Side chains at the interface of an antibody Fv and the uS3 KH domain

The target is the type-2 KH domain of small ribosomal subunit protein uS3 from Methanospirillum hungatei JF-1: VERHLGHELKRAGYGGMDLIRTPLGTQVTIFAEKPGIVIGKGGKVVRTLTQDLATTYGVESPQIEVQQVD

The starting binder is an antibody Fv: VH: QVQLQQSGPRLVRPSQTLSLTCAISGDSVSSSVIFWSWIRQSPSRGLEWLGRTYRLISRYDDYAVSVKSRITVNPDTSRNQFTLQLNSVTPEDTALYYCARVGFTPDDPLGAFDYWGQGTLVTVSS VL: QSALTQPASVSGSPGQSITISCTGTSSNIGDYDLVSWYQQHPDKAPKVLLYEVNKRPSGVSSRFSGSKSGNTASLTISGLQAEDQADYHCSSYEDDGEAVFGGGTKLTVL

Predicted starting complex, target first:
């Protein structure tokens, strides 16, 4: 999962991720220099990424948050 | 059952700050899958997107280039609302102001403003 | 000086079909499918009719359809009815993530 994210989000300045299991699912925090690129126009990129985490990598009920890093 | 209820003054003097509030029911202002936005409408310019706030652990907001130096959009999680502050207003800022949301879950109409507040006509005049 | 160009007005008779155009650039319309359309009656907030070029939210009549060719998106209203008389707005996104709107089109039902 993390190596795939590093490749796909390189333009955003990908800086890693944290996964936290919760009763409601999985909180996924993505660290990036350019959060706008992780989110994408209208939220399209983050929506696609959420679907990939659920379907391709089996992450249960993923909820993505993006944190800016320097 | 998402509802957006606007409030704020309708008359603002030039050089002052325009402040509007949008109260949310049926959703959370802190949602990680929603943009909370301000849009204004005037006869001369039509609908004009002003900016949005998006929940991030580090602060991240997007504002239209035309107002970027004067605008702030602030979420308030304790009251489940968000505000618009537009500084140094002129009569050209006279418009009907709307809050609106864009959701990006699989069930949301991607990219579209699917819920709007009722609108607040703000006049900037001496 | 709207980022997206719409005709100022269109008109049609009941039962006819009309089409409203929305022209932009490759970066805000041509390369992406994020065009939305809104109907706005007098003194009301806009209401979404279409998203992602041609998708209808629940509750929107199938008389409203959308398409895109090159840098021009189109809204078509078939079976025109008196209550369709309203302003119509298109929207999309710039490369920097800003939402942009067309100048709006006033539809008159004759």
């Amino acid at each position: 999962v993390e190596r795939h994210l590093g490749h796909e989000l390189k333009r955003a300045g990908y800086g890693g991720m944290d996964l936290i299991r919760t009763p409601l699912g999985t909180q996924v925090t993505i660290f990036a220099e350019k959060p706008g690129i992780v989110i994408g126009k209208g939220g399209k990129v983050v929506r696609t990424l959420t679907q990939d985490l659920a379907t391709t990598y089996g992450v249960e009920s993923p909820q993505i948050e993006v944190q800016q890093v320097d | 059952q998402v509802q957006l209820q606007q409030s704020g003054p309708r008359l603002v003097r030039p050089s002052q700050t325009l402040s509007l509030t949008c109260a949310i029911s049926g959703d959370s202002v802190s949602s990680s899958v929603i943009f909370w936005s301000w849009i204004r409408q005037s006869p001369s310019r039509g609908l004009e997107w002003l900016g949005r706030t998006y929940r991030l652990i580090s602060r991240y907001d997007d504002y239209a280039v035309s107002v970027k130096s004067r605008i702030t959009v602030n979420p308030d999680t304790s009251r489940n609302q968000f505000t618009l502050q537009l500084n140094s207003v002129t009569p050209e800022d006279t418009a009907l102001y709307y809050c609106a949301r864009v959701g990006f879950t699989p069930d949301d109409p991607l990219g579209a403003f699917d819920y709007w507040g009722q609108g607040t006509l703000v006049t900037v005049s001496s | 000086q709207s980022a997206l160009t719409q005709p100022a007005s269109v008109s049609g008779s009941p039962g006819q079909s009309i089409t409203i155009s929305c022209t932009g650039t490759s970066s805000n319309i041509g390369d992406y499918d994020l065009v939305s359309w809104y109907q706005q009656h007098p003194d009301k907030a806009p209401k979404v009719l279409l998203y992602e070029v041609n998708k209808r939210p629940s509750g929107v009549s199938s008389r409203f359809s959308g398409s895109k060719s090159g840098n021009t998106a189109s809204l078509t209203i078939s079976g025109l009815q008196a209550e369709d008389q309203a302003d119509y707005h298109c929207s999309s996104y710039e490369d920097d993530g800003e939402a942009v709107f067309g100048g709006g089109t006033k539809l008159t039902v004759l």

Every structure and effect on binding described here is a computed estimate, and none has been measured. Binder residues carry H: or L: for the heavy or light chain, and target residues have no prefix. Numbering runs sequentially along each chain and follows no antibody scheme.

The site comprises a loop from Gly40 to Gly43, helical residues on either side (including Pro35, Ile39, Lys44, Val46 and Arg47), and a strand from Pro62 to Gln68. The light chain gathers around Lys41, CDR-H3 lies against the helix bearing Arg47, and CDR-H1 and CDR-H2 reach Ile39 and the strand. Each candidate is made from the incumbent, the best design so far, and compared with it.

1. The changes are H:Leu56 to Phe and L:Ser27 to Tyr. The leucine rests against Val66, and the serine backbone hydrogen-bonds to Lys41. Against the incumbent, this candidate ties on predicted affinity and is not kept. H:Phe56 finds no lasting contact, while L:Tyr27 retains the bond, probably because it needs only the main chain.

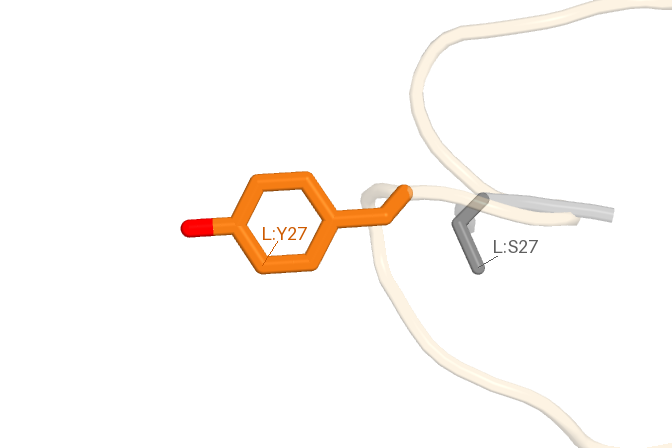
L:Ser27 to Tyr, with the old side chain gray and the new one orange; target residues, blue in other close-ups, are too distant to appear. Throughout, dashed lines are the polar contacts of just the one model drawn; the description keeps to bonds found in a majority of the models.

2. H:Phe35, which touches Ile39 and Gly42, changes to Tyr, and L:Asp95, salt-bridged to Lys41, changes to Ser. Under these changes, predicted affinity moves sharply downward. No reliable binding arrangement emerges. A hydroxyl crowded against the target loop or a lost negative charge could be responsible, but the two cannot be separated.

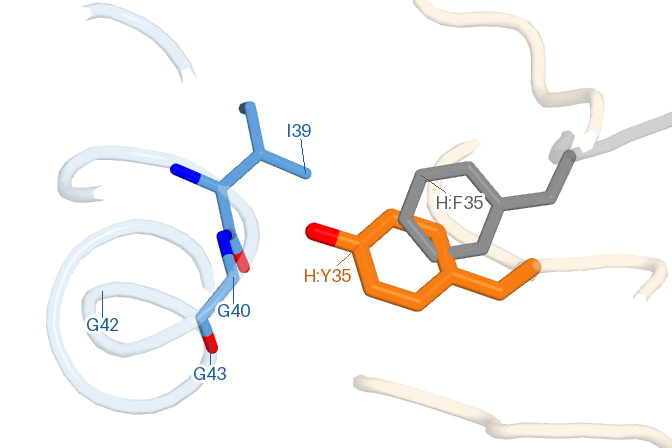
H:Phe35 to Tyr, beside Ile39, Gly40, Gly42 and Gly43.

3. L:Ser27 to Gly removes the side chain from a residue whose backbone bonds to Lys41. The candidate is expected to bind about equally well, so the incumbent stays. The bond persists with glycine as it does with tyrosine, suggesting that the side chain matters little here.

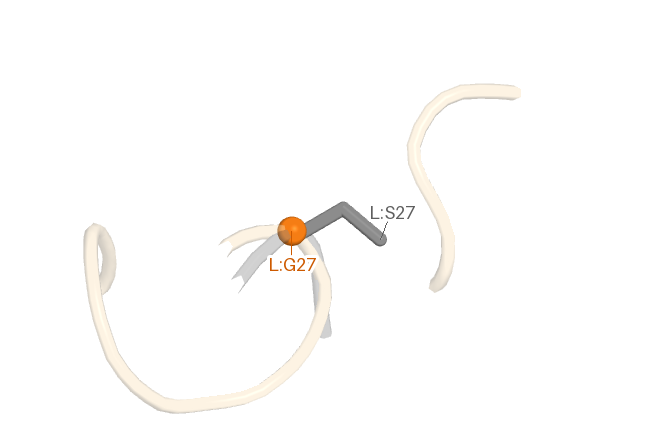
L:Ser27 to Gly, with no target residue near enough to draw.

4. This candidate combines H:Phe104 to Lys with H:Asp108 to Gly. The ring lies on Gly43 and Val46, and the aspartate backbone bonds to Arg47. The pair makes predicted binding much weaker. The modelled complex is uncertain; a charge on a nonpolar patch may be costly, and glycine may loosen CDR-H3.

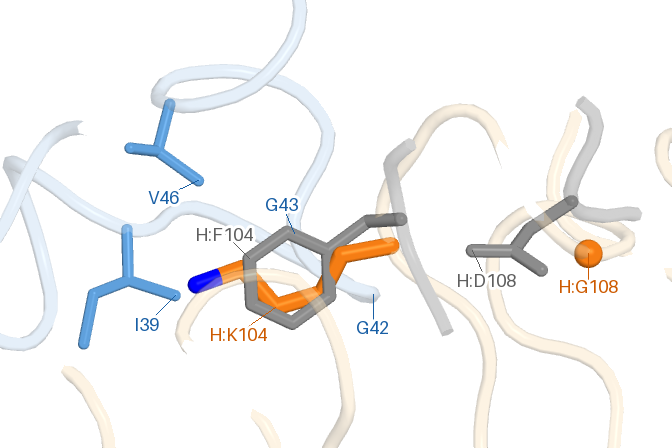
H:Phe104 to Lys and H:Asp108 to Gly, overlaid on the incumbent's pose near Ile39, Gly42, Gly43 and Val46.

5. The binder is modified through H:Leu110 to Asp, at a residue lying against Lys44 and Arg47, and its predicted affinity falls. The new contacts cannot be assigned with confidence. Lysine and arginine have long hydrocarbon stems beneath their charged tips, and leucine probably covers these in a way that a short carboxylate cannot.

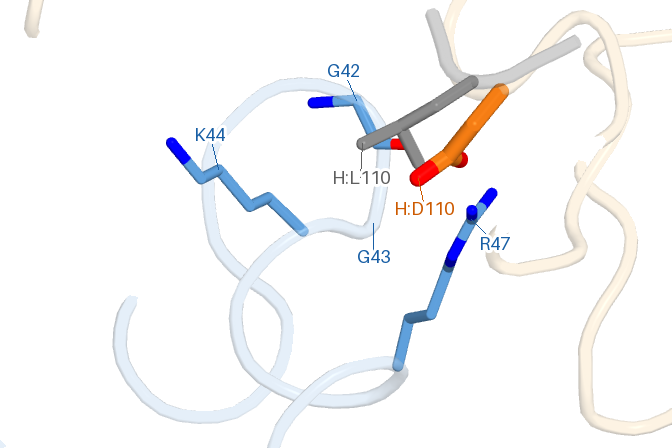
H:Leu110 to Asp, overlaid on the incumbent's pose near Lys44 and Arg47.

6. H:Phe104 to Tyr alters the ring on Gly43 and Val46, while L:Glu94 to Asp shortens a residue that only grazes Lys41. Against the incumbent, the candidate ties on computed affinity and is set aside. The tyrosine contacts Val46 and Arg47, and L:Asp94 stays peripheral. Preserved aromatic packing may explain the tie, although the H:Ser32 bond to Ile64 and the H:Arg55 salt bridge to Glu65 disappear.

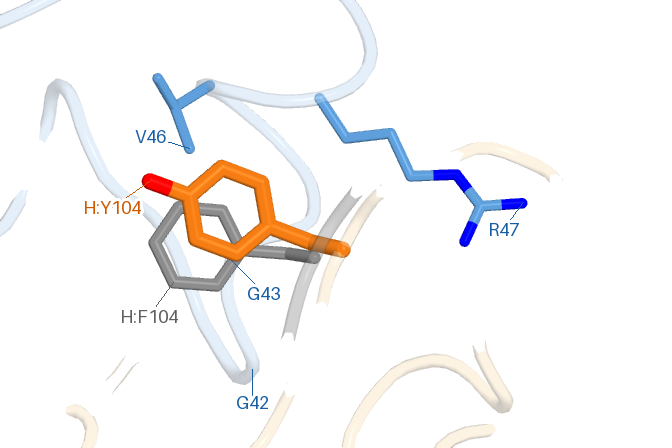
H:Phe104 to Tyr, with Gly42, Gly43, Val46 and Arg47.

7. The changes are H:Asp108 to Arg and L:Asp95 to Phe. The first aspartate bonds to Arg47 through its backbone, and the second pairs with Lys41. Under these changes, modelled affinity moves far downward, and the Fv has no dependable placement. Replacing two acids with bulky residues beside a basic surface may be unfavorable, but neither change is tested alone.

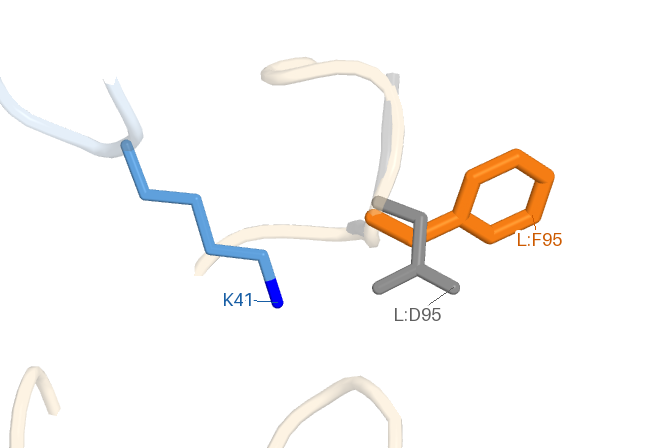
L:Asp95 to Phe, overlaid on the incumbent's pose beside Lys41.

8. H:Tyr60 to Leu comes with L:Asp95 to Glu. The tyrosine covers Pro35, Gly36 and Ile39 and bonds to the Gly36 backbone, while the aspartate pairs with Lys41. The candidate is predicted to bind about equally well and is not adopted. H:Leu60 keeps only Pro35, and L:Glu95 merely brushes Lys41. H:Ser32 and H:Arg55 lose their links to the strand as H:Ile57 meets Glu65. A nonpolar contact at Pro35 and a negative charge near Lys41 may suffice.

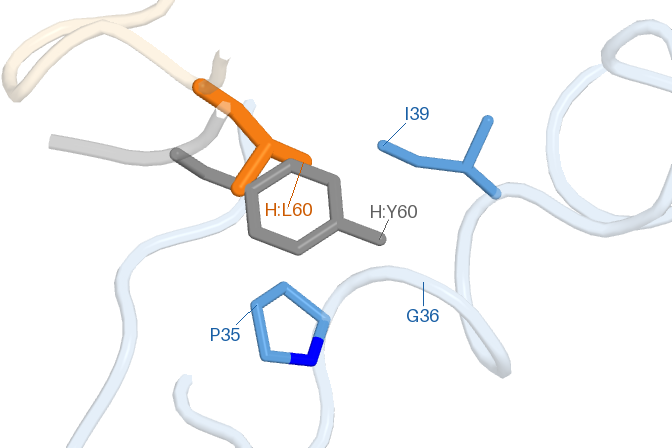
H:Tyr60 to Leu, with Pro35, Gly36 and Ile39.

9. H:Arg55 to Met replaces the salt-bridge partner of Glu65, and H:Phe104 to His replaces the ring on Gly43 and Val46. Together they make predicted binding weaker, and the resulting geometry is unreliable. Other candidates lose that salt bridge and still tie, so the smaller, more polar histidine is a plausible but unproven cause.

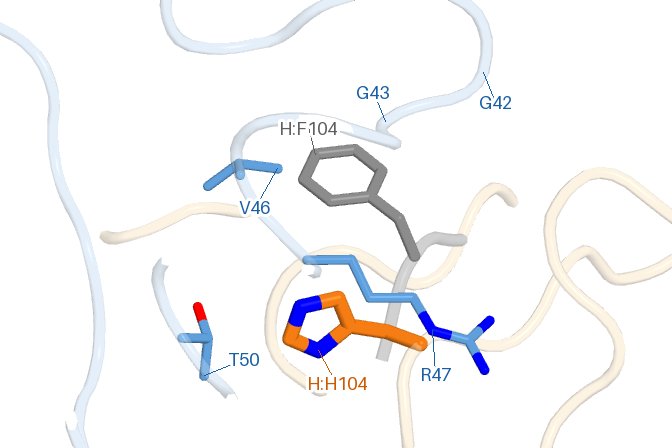
H:Phe104 to His, near Gly43, Val46, Arg47 and Thr50.

10. Through L:Leu34 to Tyr, the binder enlarges a side chain that rests against Lys41, and its expected affinity falls. No trustworthy contacts can be read from the model. The space around the lysine may be too tight for a long, rigid ring.

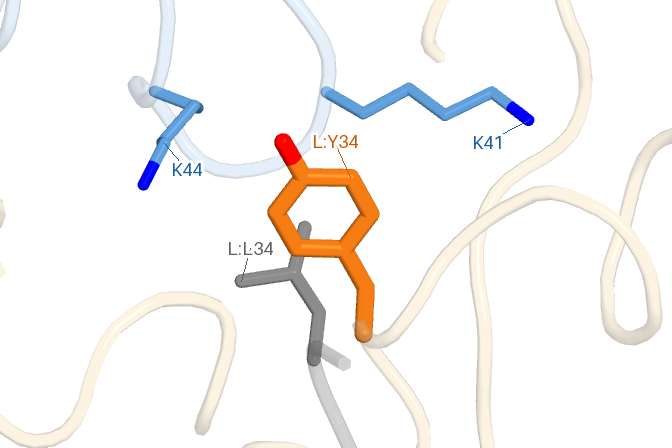
L:Leu34 to Tyr, with Lys41 and Lys44.

11. H:Phe35, against Ile39 and Gly42, changes to Leu, and H:Pro106, which scarcely reaches Arg47, changes to Trp. The candidate ties with the incumbent on predicted affinity and is not retained. Leucine only skims Ile39, Gly42 and Gly43, whereas tryptophan settles on Arg47 and Gln51. A gain at one position may offset a loss at the other.

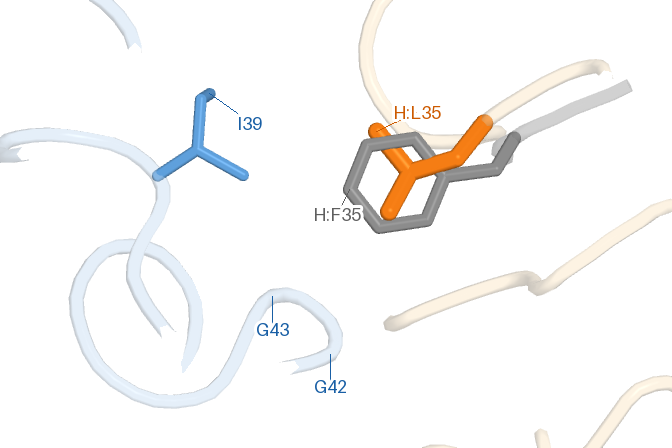
H:Phe35 to Leu, with Ile39, Gly42 and Gly43.

12. H:Ser58 to Met lengthens a residue in light contact with Gln67 and Gln68. Under this change, predicted affinity moves steeply downward, and the complex is poorly defined. The serine's faint contacts do not explain so large an effect; methionine may simply lack room.

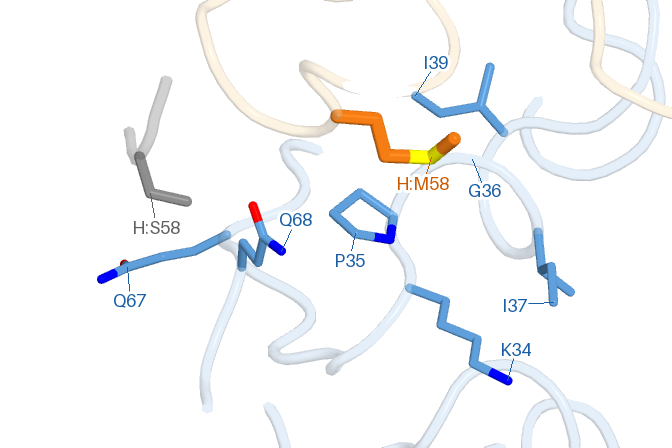
H:Ser58 to Met, overlaid on the incumbent's pose near Pro35, Ile39, Gln67 and Gln68.

13. H:Asp108, whose backbone bonds to Arg47, changes to Phe. This candidate is predicted to bind far worse, with no convincing placement on the target. A main-chain contact does not by itself account for that result. Perhaps a bulky hydrophobic ring disturbs the shape of CDR-H3.

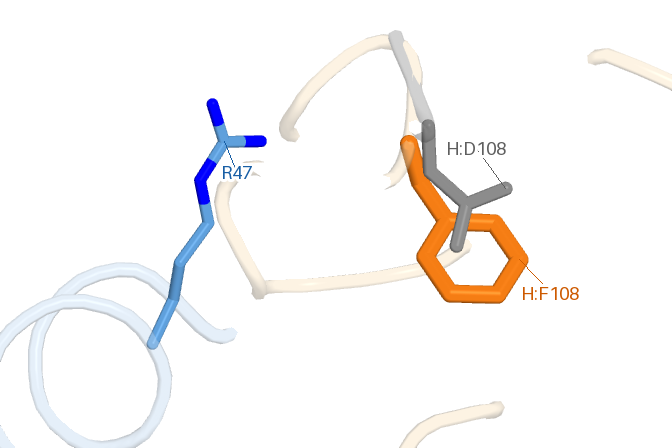
H:Asp108 to Phe, overlaid on the incumbent's pose beside Arg47.

14. H:Ile57 to Gly removes a branched side chain that leans on Gln67. The change makes predicted binding stronger, and this candidate becomes the incumbent. Glycine itself only grazes Glu65, but H:Leu56 now touches Ile39 and forms a backbone-to-backbone hydrogen bond with Val66. H:Tyr60 leaves Gly36 and also bonds to the Val66 backbone, while the H:Ser32 bond and H:Arg55 salt bridge are lost. Glycine probably lets CDR-H2 fit more closely along the strand, so a change can act mainly through its neighbors.

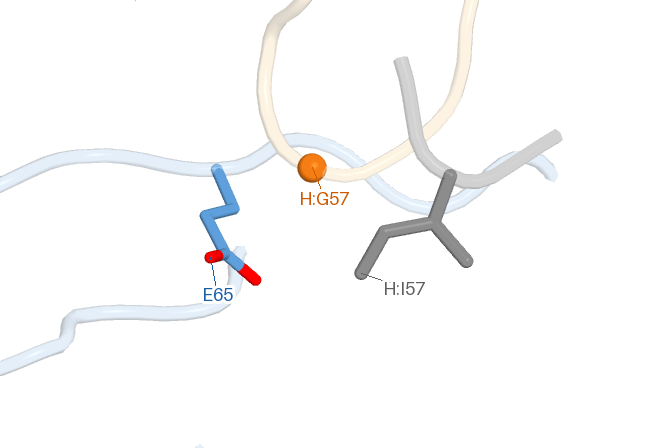
H:Ile57 to Gly beside Glu65, with the earlier binder overlaid on the new pose.

15. The binder is modified through H:Thr105 to Gly and L:Gly97 to Asp. The threonine backbone bonds to Arg47, and L:Gly97 has no consistent contact. Predicted affinity rises greatly, and both changes are carried forward. H:Gly105 keeps the bond, while L:Asp97 lies against Lys41 and hydrogen-bonds to the Gly42 backbone. A carboxylate suits a backbone amide next to a lysine, which makes it an attractive explanation, though added freedom in CDR-H3 may also contribute.

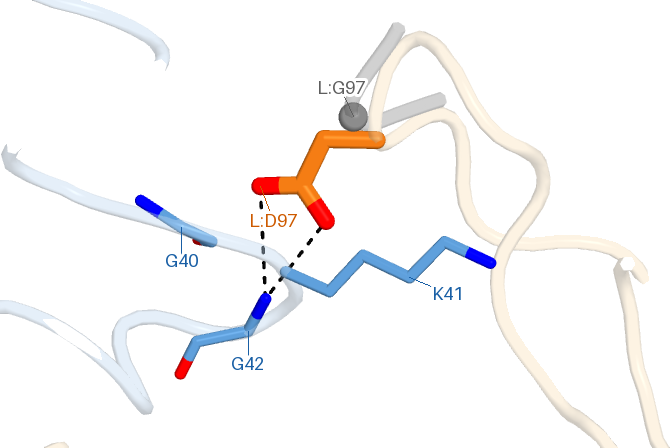
L:Gly97 to Asp, with Gly40, Lys41 and Gly42.

16. H:Tyr60 to Phe takes the hydroxyl from a residue that now touches Pro35 and bonds to the Val66 backbone. Against the incumbent, the candidate ties on modelled affinity, so tyrosine stays. Phenylalanine contacts both Pro35 and Val66, suggesting that nonpolar packing can stand in for the hydrogen bond.

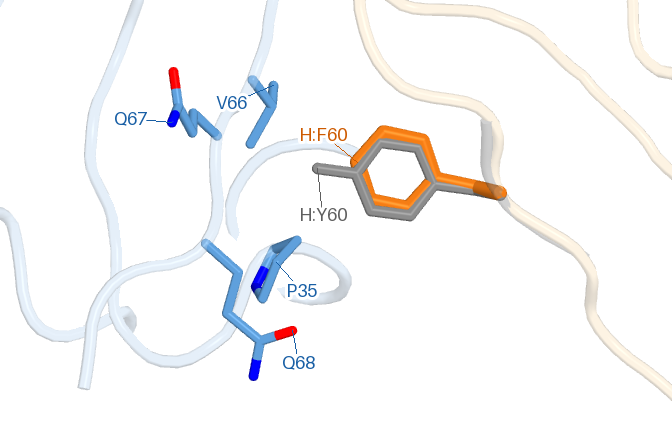
H:Tyr60 to Phe, with Pro35, Val66, Gln67 and Gln68.

17. The changes are H:Val33 to Tyr and L:Tyr32 to Thr. The valine has no stable target contact, and the light-chain tyrosine rests on Lys41. Under this pair, predicted affinity moves upward, giving a new incumbent. H:Tyr33 hydrogen-bonds to Thr50 and the Ile64 backbone, while L:Thr32 hardly reaches Lys41. H:Leu56 gains Val46 and the H:Pro106 backbone bonds to Arg47, though H:Phe35 loses Ile39 and L:Tyr93 loses Gly42. Bridging helix and strand plausibly outweighs the lost packing, but the result belongs to the pair.

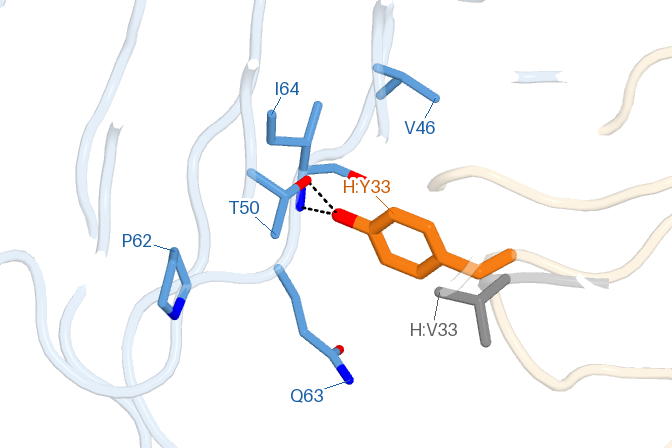
H:Val33 to Tyr, with Val46, Thr50, Pro62, Gln63 and Ile64.

18. H:Asp108 to Lys accompanies L:Tyr93 to Phe. The aspartate backbone bonds to Arg47, while the tyrosine lies against Lys41 and bonds to it through the main chain. The candidate is expected to bind about equally well, and the incumbent remains. H:Lys108 keeps its bond, and L:Phe93 keeps only the packing. H:Pro106 trades its Arg47 bond for contact with Thr50 and Gln51. In this background, at least, H:108 does not appear to need a negative charge.

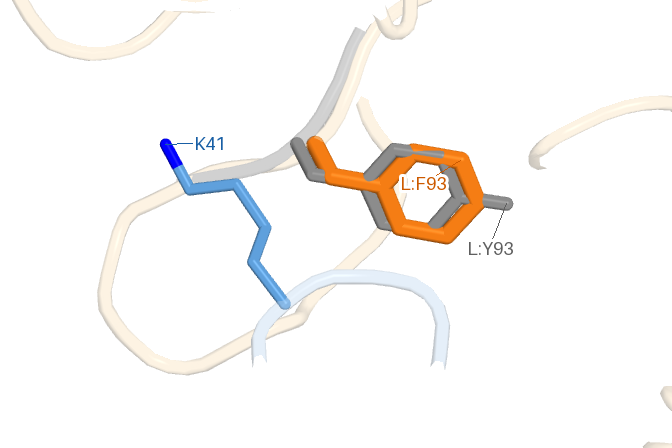
L:Tyr93 to Phe, beside Lys41.

The best design overall is candidate 17, which is predicted to bind far more strongly than the start and has a confidently modelled interface. It carries H:Val33 to Tyr, H:Ile57 to Gly, H:Thr105 to Gly, L:Tyr32 to Thr and L:Gly97 to Asp.

Its sequence is: VH: QVQLQQSGPRLVRPSQTLSLTCAISGDSVSSSYIFWSWIRQSPSRGLEWLGRTYRLGSRYDDYAVSVKSRITVNPDTSRNQFTLQLNSVTPEDTALYYCARVGFGPDDPLGAFDYWGQGTLVTVSS VL: QSALTQPASVSGSPGQSITISCTGTSSNIGDTDLVSWYQQHPDKAPKVLLYEVNKRPSGVSSRFSGSKSGNTASLTISGLQAEDQADYHCSSYEDDDEAVFGGGTKLTVL

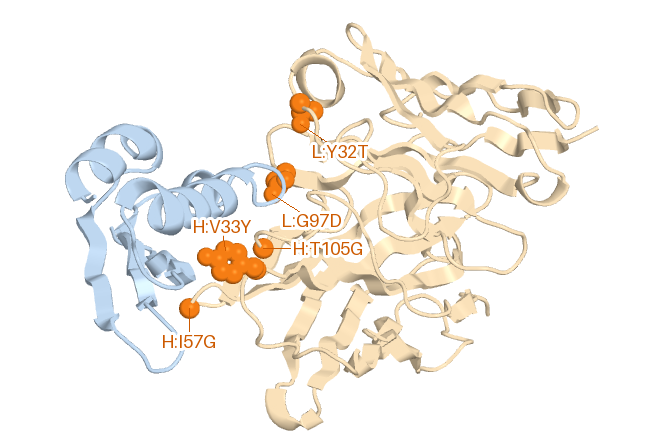
The final complex, with the target pale blue, the binder pale orange and side chains that differ from the start as orange spheres.

At the target loop, the predictions favor surrounding Lys41 with both packing and negative charge: leucine at L:34, an aromatic ring at L:93, and acids at L:95 and L:97. Beside it they favor hydrophobic cover, with H:Phe35 on Gly42 and Gly43, H:Tyr54 on Ile39, Phe or Tyr at H:104 on Val46, and H:Leu110 against Lys44 and Arg47. Arg47 also bonds to the CDR-H3 backbone at H:Gly105, H:Pro106 and H:Asp108.

Along the strand, they favor glycine at H:57, with H:Leu56 paired to the Val66 backbone, a small polar residue at H:58 by Gln67, and Tyr or Phe at H:60 over Pro35. Tyrosine at H:33 links helix to strand, although, like the acid at L:97, it is tested only alongside another change. L:27 tolerates very different side chains.

The predictions disfavor Met at H:58, Tyr at L:34, Phe at H:108 and Asp at H:110. With less certainty, because the evidence comes from paired changes, they also argue against Lys or His at H:104, Tyr at H:35, and removing the acid at L:95.